The target was a nucleotidyltransferase family protein from Bifidobacterium: MTRMMSVSEHVKTADDAPSMAAEHRAEQADLTPGRIASVARPIALRNRVSELYLFGSMARGEGKADSDIDFIYQFAPDANPQIDLIALRDELEHAFGRSVDLVRKTYVTDSQHDRLRELQRVLFANSITSKPMFRIV

The starting binder was this nanobody, numbered sequentially along its chain: EVQLVESGGGLVQAGGSLGLSCSASGLTVSDYKMGWYRQAPGKQREFVARIRRDGSTKYADTVKGRFTISRDNAKNTVYLQMNSLKPEDTAVYYCSSRLPGEPKYWGQGTLVTVSS

Predicted starting complex, target first:
Amino acid sequence: MTRMMSVSEHVKTADDAPSMAAEHRAEQADLTPGRIASVARPIALRNRVSELYLFGSMARGEGKADSDIDFIYQFAPDANPQIDLIALRDELEHAFGRSVDLVRKTYVTDSQHDRLRELQRVLFANSITSKPMFRIV
Amino acid sequence: EVQLVESGGGLVQAGGSLGLSCSASGLTVSDYKMGWYRQAPGKQREFVARIRRDGSTKYADTVKGRFTISRDNAKNTVYLQMNSLKPEDTAVYYCSSRLPGEPKYWGQGTLVTVSS
Repeated sequence: MTRMMSVSEHVKTADDAPSMAAEHRAEQADLTPGRIASVARPIALRNRVSELYLFGSMARGEGKADSDIDFIYQFAPDANPQIDLIALRDELEHAFGRSVDLVRKTYVTDSQHDRLRELQRVLFANSITSKPMFRIV
Repeated sequence: EVQLVESGGGLVQAGGSLGLSCSASGLTVSDYKMGWYRQAPGKQREFVARIRRDGSTKYADTVKGRFTISRDNAKNTVYLQMNSLKPEDTAVYYCSSRLPGEPKYWGQGTLVTVSS
């Protein structure tokens, strides 16, 4: 499987160089959306993720060495979300060496009953859908 | 507007303990990922600890087993209990808050000095 510690290099992938001239093992301060996608995709697939999107500063090319990486996710129907979310987050954080935030797709798309929570959701959804996102899975 | 105000810093001897607080206004701490970072003179700011909305925590390897992050939602406050302090823990400690997709907010910091 893809892995970085060991990776170097193996890996293969190495070979799917992104069109943006990124380097493959998360050199950490210079992650592009294509590089993030190539690392995150196999992790997502083995953790039963059916949709994964990059958003936030990393999607806009504005990330810094200490920036979090933000994803929207949806699990496949056969997943166990409580367990699989922990594994997904841990594997992504290990692969990128920095904090990862995961937002359920249904939080973005589905209305809340509580009016204050619904306002918070709408503001969040508007703030991210008006800006670039990259579909990884 | 959002404000994060740290308190509890001071001078402490090596081996001692100190508790830091971060009082928040303009946000509800239970809705945010809250964290502590520190910056020693001449160094870059580094991660210390964080607590997510769901209560899960993570620590830098250099502080695991010695530091504990917690929160009190009723007081809208986040804490960092620091035990077994070492001179290397001397730094300005900053509270942070984050929502996905947004930049972090930072407090003004509180100085912790650990003497040998």

All structures here were computed rather than measured, so read every effect on binding as a prediction.

The first design introduced L99Y in CDR3, and predicted affinity rose. The binder's Leu99 had made no consistent contact, whereas tyrosine rested against the target's Phe124 and hydrogen-bonded to its Tyr107. A longer, aromatic side chain with a polar tip probably reached a surface that leucine could not. This design became the current lead.

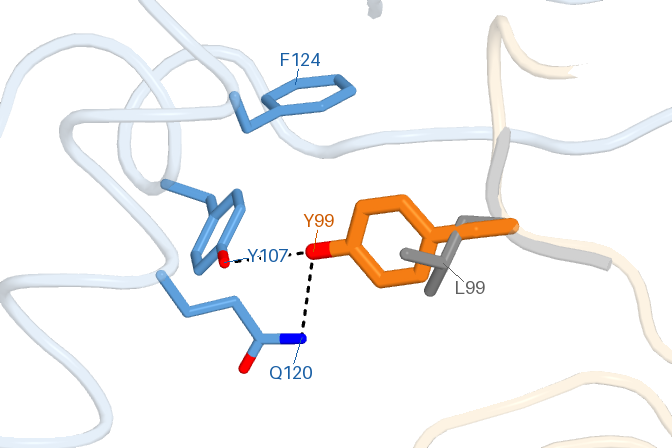
L99Y, with the old side chain in gray, the new one in orange and the target's Tyr107, Gln120 and Phe124 in blue. Here and below, any dashes link polar atoms that lie close in one sampled model; the discussion ignores those that don't recur across predictions.

Next came D31P/Y99F, a predicted loss. Proline in CDR1 touched the target's Gln120 but gave up Asp31's salt bridge to Arg117. Phenylalanine still met the target's Phe124 but lacked the hydroxyl for bonding to Tyr107, and the binder's Lys104 lost its hydrogen bond to the backbone of target Asp66. Either change could have been responsible.

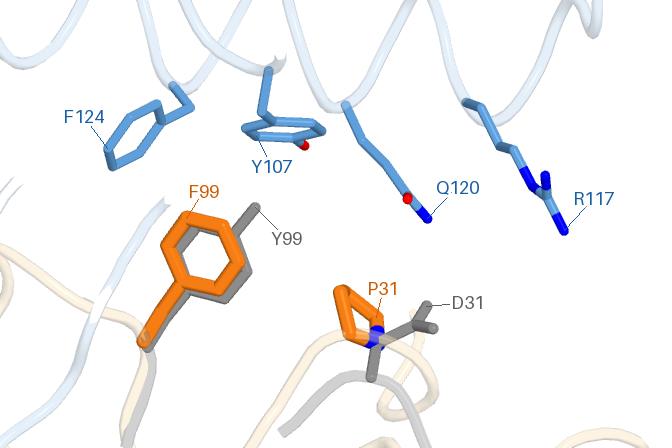
D31P/Y99F with the target's Tyr107, Arg117, Gln120 and Phe124.

With G101H in CDR3, predicted affinity fell sharply. The backbone of Gly101 had hydrogen-bonded to the target's Asp70. The histidine variant could not be placed reliably on the target, so its contacts were unknown.

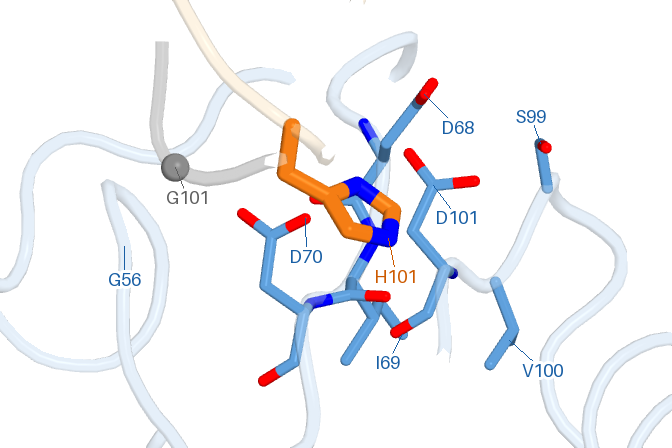
G101H laid onto the earlier design's pose, near target residues including Asp68, Asp70 and Asp101.

G101D, at the same position, brought a large predicted loss and again no trustworthy binding arrangement. Repulsion from the target's Asp70 might explain aspartate, but hardly histidine. More likely, this spot needed glycine's small size or its unusual backbone freedom.

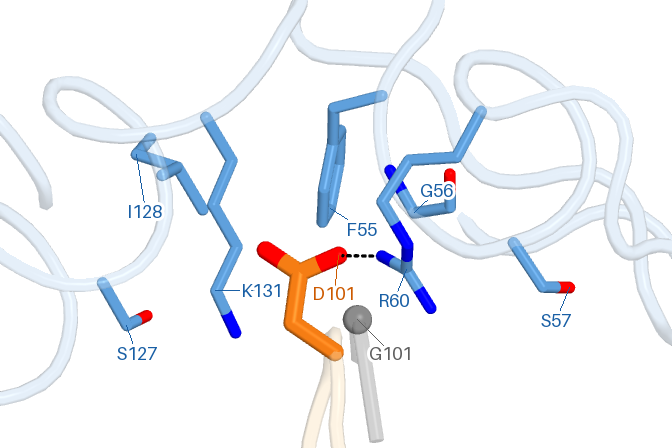
G101D with target residues including Phe55, Gly56, Ser57 and Arg60.

In CDR2, D54Y decreased predicted affinity. Asp54 only grazed the target's Arg89 in the current lead, although the pair had formed a salt bridge in the starting model. Tyrosine removed the negative charge and found no lasting partner.

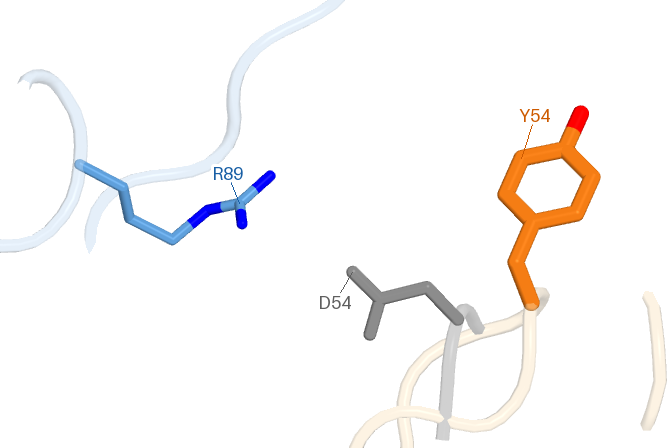
D54Y beside the target's Arg89.

D54L followed, and the modelled interface deteriorated badly. Leucine also failed to engage, while the binder's Asp31 and Lys104 lost their respective links to the target's Arg117 and Asp66. Both replacements suggested that an acidic residue near Arg89 mattered more than its light contact implied.

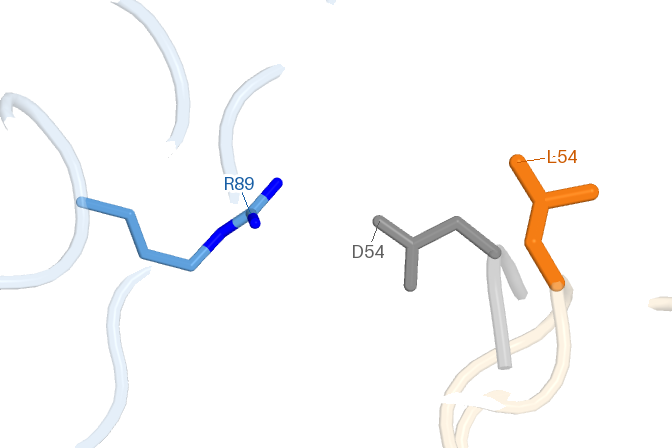
D54L beside the target's Arg89.

The CDR2 change K58R was expected to enhance affinity. Lysine had formed a salt bridge with the target's Glu93, which arginine only brushed in this model, so the local contacts did not explain the gain. Elsewhere, the binder's Pro100 picked up contact with target Phe124. K58R joined L99Y in the current lead.

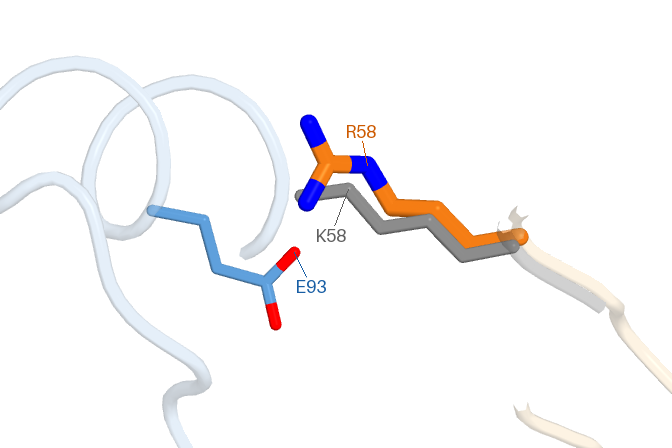
K58R beside the target's Glu93.

Predicted affinity fell with R50F, also in CDR2. Arg50 had been in marginal contact with the target's Glu93 and Ser99, and phenylalanine settled against that serine. However, the binder's Arg52 lost its bonds to target Asp101 and the Val100 backbone, and its Tyr99 let go of target Tyr107. The cost may have come from these indirect shifts or from the missing charge.

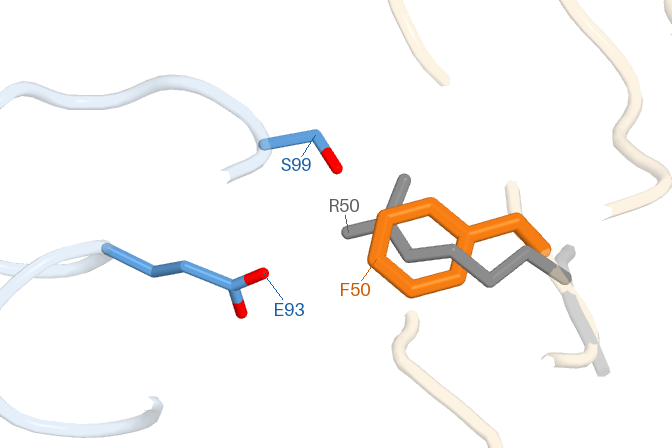
R50F with the target's Glu93 and Ser99.

The next design combined Y32H/R52Y, and the modelled interface improved. Position 32 in CDR1 had no stable contact before or after. Arg52 had formed salt bridges with the target's Glu93 and Asp101 and hydrogen bonds with Ser99 and the Val100 backbone, but it also pressed against the target's positively charged Arg89.

Tyrosine kept the packing against Arg89 without the like charge, and hydrogen-bonded to Glu93. The binder's Lys33 also gained packing against target Asp101, while its Lys104 lost the Asp66 backbone bond. Relief of repulsion was a plausible explanation, though neither change was tested alone. Both were carried into the current lead.

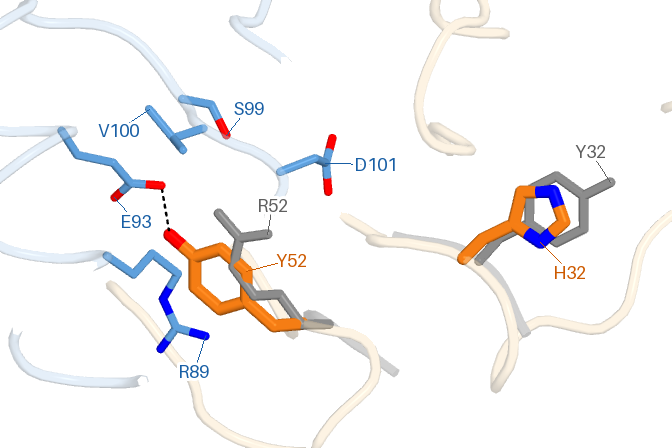
Y32H/R52Y with the target's Arg89, Glu93, Ser99, Val100 and Asp101.

P100I in CDR3 produced a steep fall in predicted affinity. Proline had nestled against the target's Asp101, Val103 and Phe124. Isoleucine kept those neighbours and added Phe55, Asp70 and Leu102, so the contacts alone did not account for the result. Proline's rigid ring may have held the loop in a suitable shape.

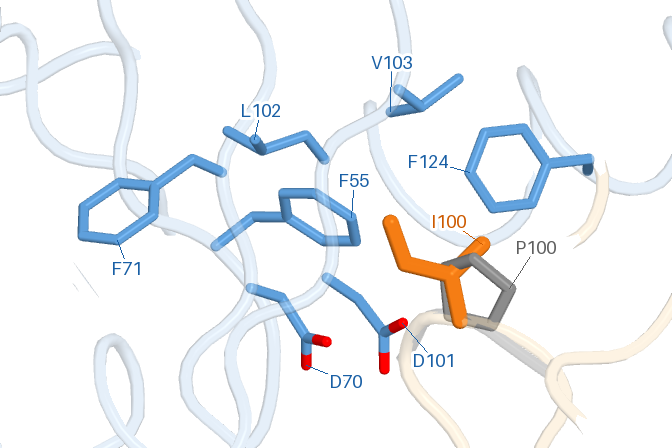
P100I among target residues including Phe55, Asp70, Asp101, Val103 and Phe124.

R98N/Y99R was expected to reduce affinity greatly. Arg98 had formed salt bridges across an acidic cluster on the target, made up of Asp68, Asp70 and Asp101, while the shorter, neutral asparagine only hydrogen-bonded to Asp68. Arginine at binder position 99 abandoned the contact with target Phe124. The binder also lost Asp31's bridge to Arg117 and Lys33's packing against Asp101, though Lys104 regained its Asp66 bond. Charge pairing and aromatic packing disappeared together, so their effects could not be separated.

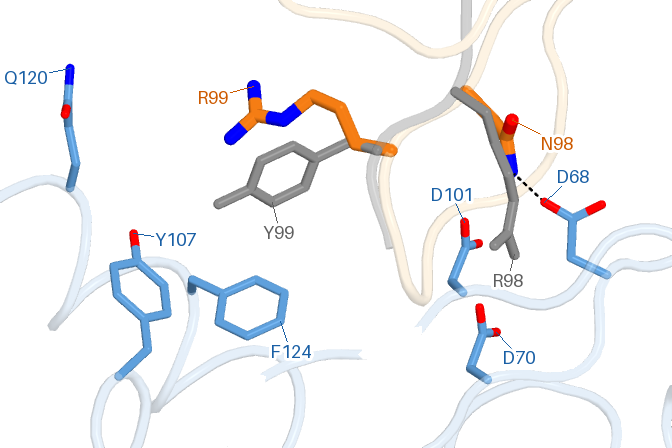
R98N/Y99R with target residues including Asp68, Asp70, Asp101 and Phe124.

In CDR1, D31T/K33R gave a predicted loss. Arginine reproduced Lys33's contacts with the target's Asp68, Ser99 and Asp101, and the binder's Arg58 gained packing against target Glu93. Threonine, however, dropped the salt bridge to target Arg117. That made D31T the likelier cause, although it was not isolated.

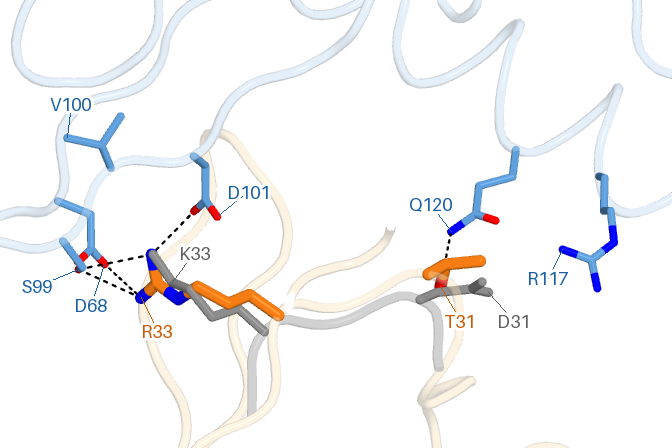
D31T/K33R with target residues including Asp68, Ser99, Asp101 and Arg117.

Predicted affinity decreased sharply with Y52T/R53K. Threonine still touched the target's Arg89 but no longer bonded to Glu93. In the current lead, Arg53 formed a salt bridge with target Asp101 and a hydrogen bond to the Leu102 backbone, and lysine kept neither, perhaps because it lacked arginine's broad, forked tip. The binder's Lys33 also lost its packing against Asp101, its Ser56 lost a hydrogen bond to Arg89, and its Arg50 ended up near that same positive charge. Either change might have driven the decline.

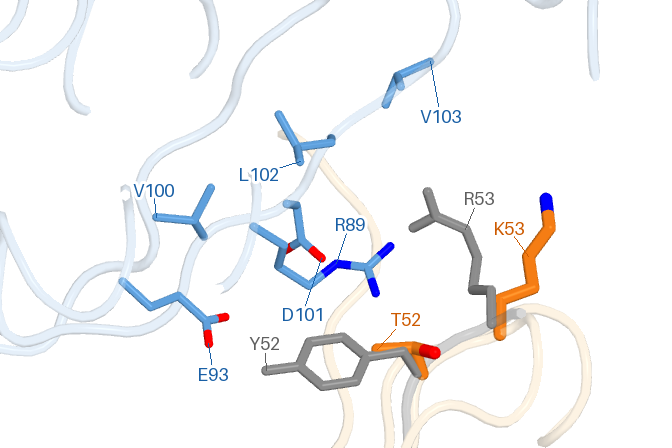
Y52T/R53K with target residues including Arg89, Glu93, Asp101 and Leu102.

With R50H, the modelled interface deteriorated. Histidine retained a faint contact with the target's Ser99 but none with Glu93, against which the binder's Arg58 now packed. As with phenylalanine earlier, removing a positive charge near Glu93 may have weakened a longer-range attraction.

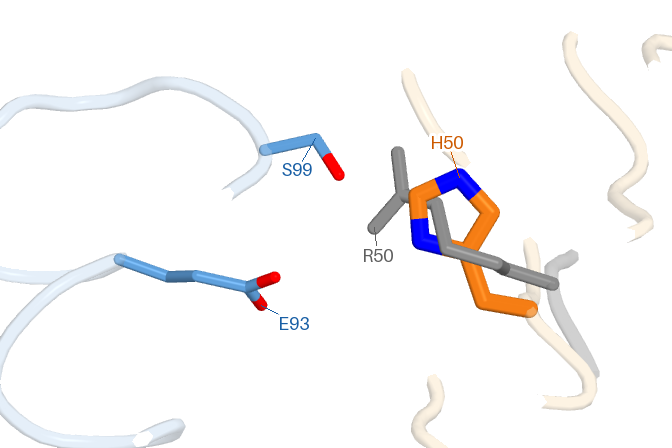
R50H with the target's Glu93 and Ser99.

R58Y/R98Y led to a large predicted loss. In the current lead, Arg58 formed a salt bridge with the target's Glu93, and Arg98 engaged the acidic cluster. With tyrosine at both positions, no dependable complex emerged. The missing positive charges were the probable cause, with each one's share unknown.

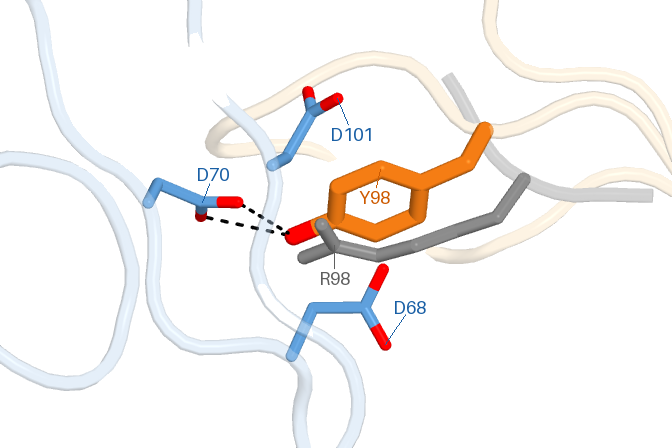
The R98Y change with the target's Asp68, Asp70 and Asp101.

K33T made predicted affinity fall steeply. Lysine had bridged the target's Asp68 and Asp101 and hydrogen-bonded to its Ser99, while threonine managed only a hydrogen bond to Asp101. A new contact between binder Pro100 and target Phe55 did not compensate. Position 33 appeared to need both reach and positive charge.

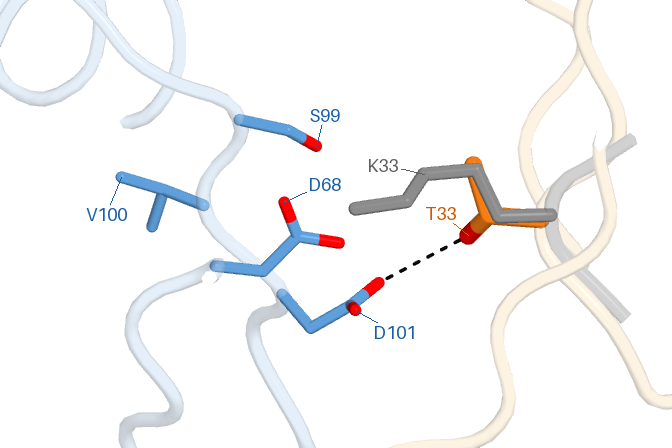
K33T with the target's Asp68, Ser99, Val100 and Asp101.

S56N in CDR2 left predicted affinity essentially unchanged. Serine's hydrogen bond to the target's Arg89 gave way to asparagine resting against its Ile86, apparently an even trade. The current lead kept serine.

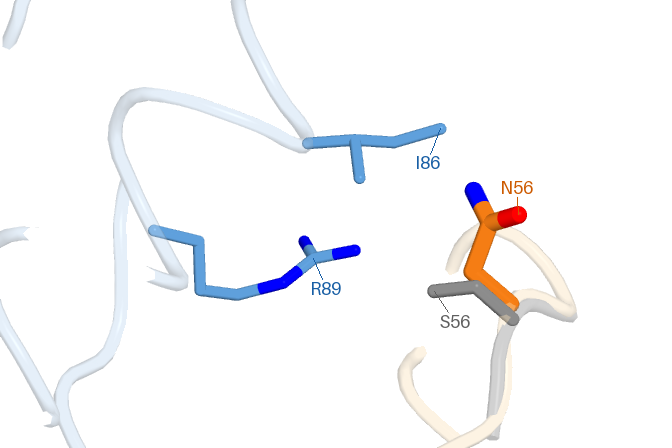
S56N with the target's Ile86 and Arg89.

The best design overall carried Y32H/R52Y/K58R/L99Y, with a confidently modelled interface and a large predicted gain over the start: EVQLVESGGGLVQAGGSLGLSCSASGLTVSDHKMGWYRQAPGKQREFVARIYRDGSTRYADTVKGRFTISRDNAKNTVYLQMNSLKPEDTAVYYCSSRYPGEPKYWGQGTLVTVSS

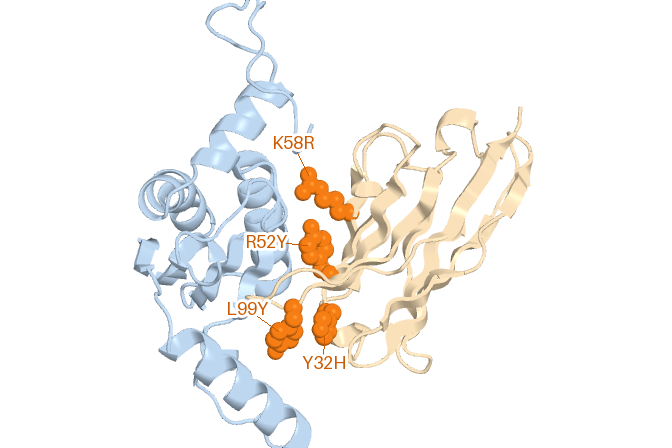
The final complex, with the target in pale blue, the binder in pale orange and side chains that differ from the start as orange spheres.

Taken together, the predictions favored long, positive side chains facing the target's Asp68, Asp70 and Asp101, supplied by the binder's Lys33, Arg53, Arg98 and Lys104. Of these, Lys33 had the most direct evidence. In CDR3, they favored tyrosine at 99 against target Phe124, even though its bond to Tyr107 did not persist, followed by proline at 100 and glycine at 101.

Around the target helix bearing Arg89 and Glu93, the preferred binder surface was mixed: arginines at 50 and 58 near the glutamate, aspartate at 54 and serine or asparagine at 56 on the Arg89 side, and a neutral tyrosine at 52 touching both. Binder Asp31 added a salt bridge to target Arg117. The models argued against removing these complementary charges, putting a bulky hydrophobic residue at 54, or replacing Pro100 or Gly101, even when, as with isoleucine at 100, the replacement touched more of the target.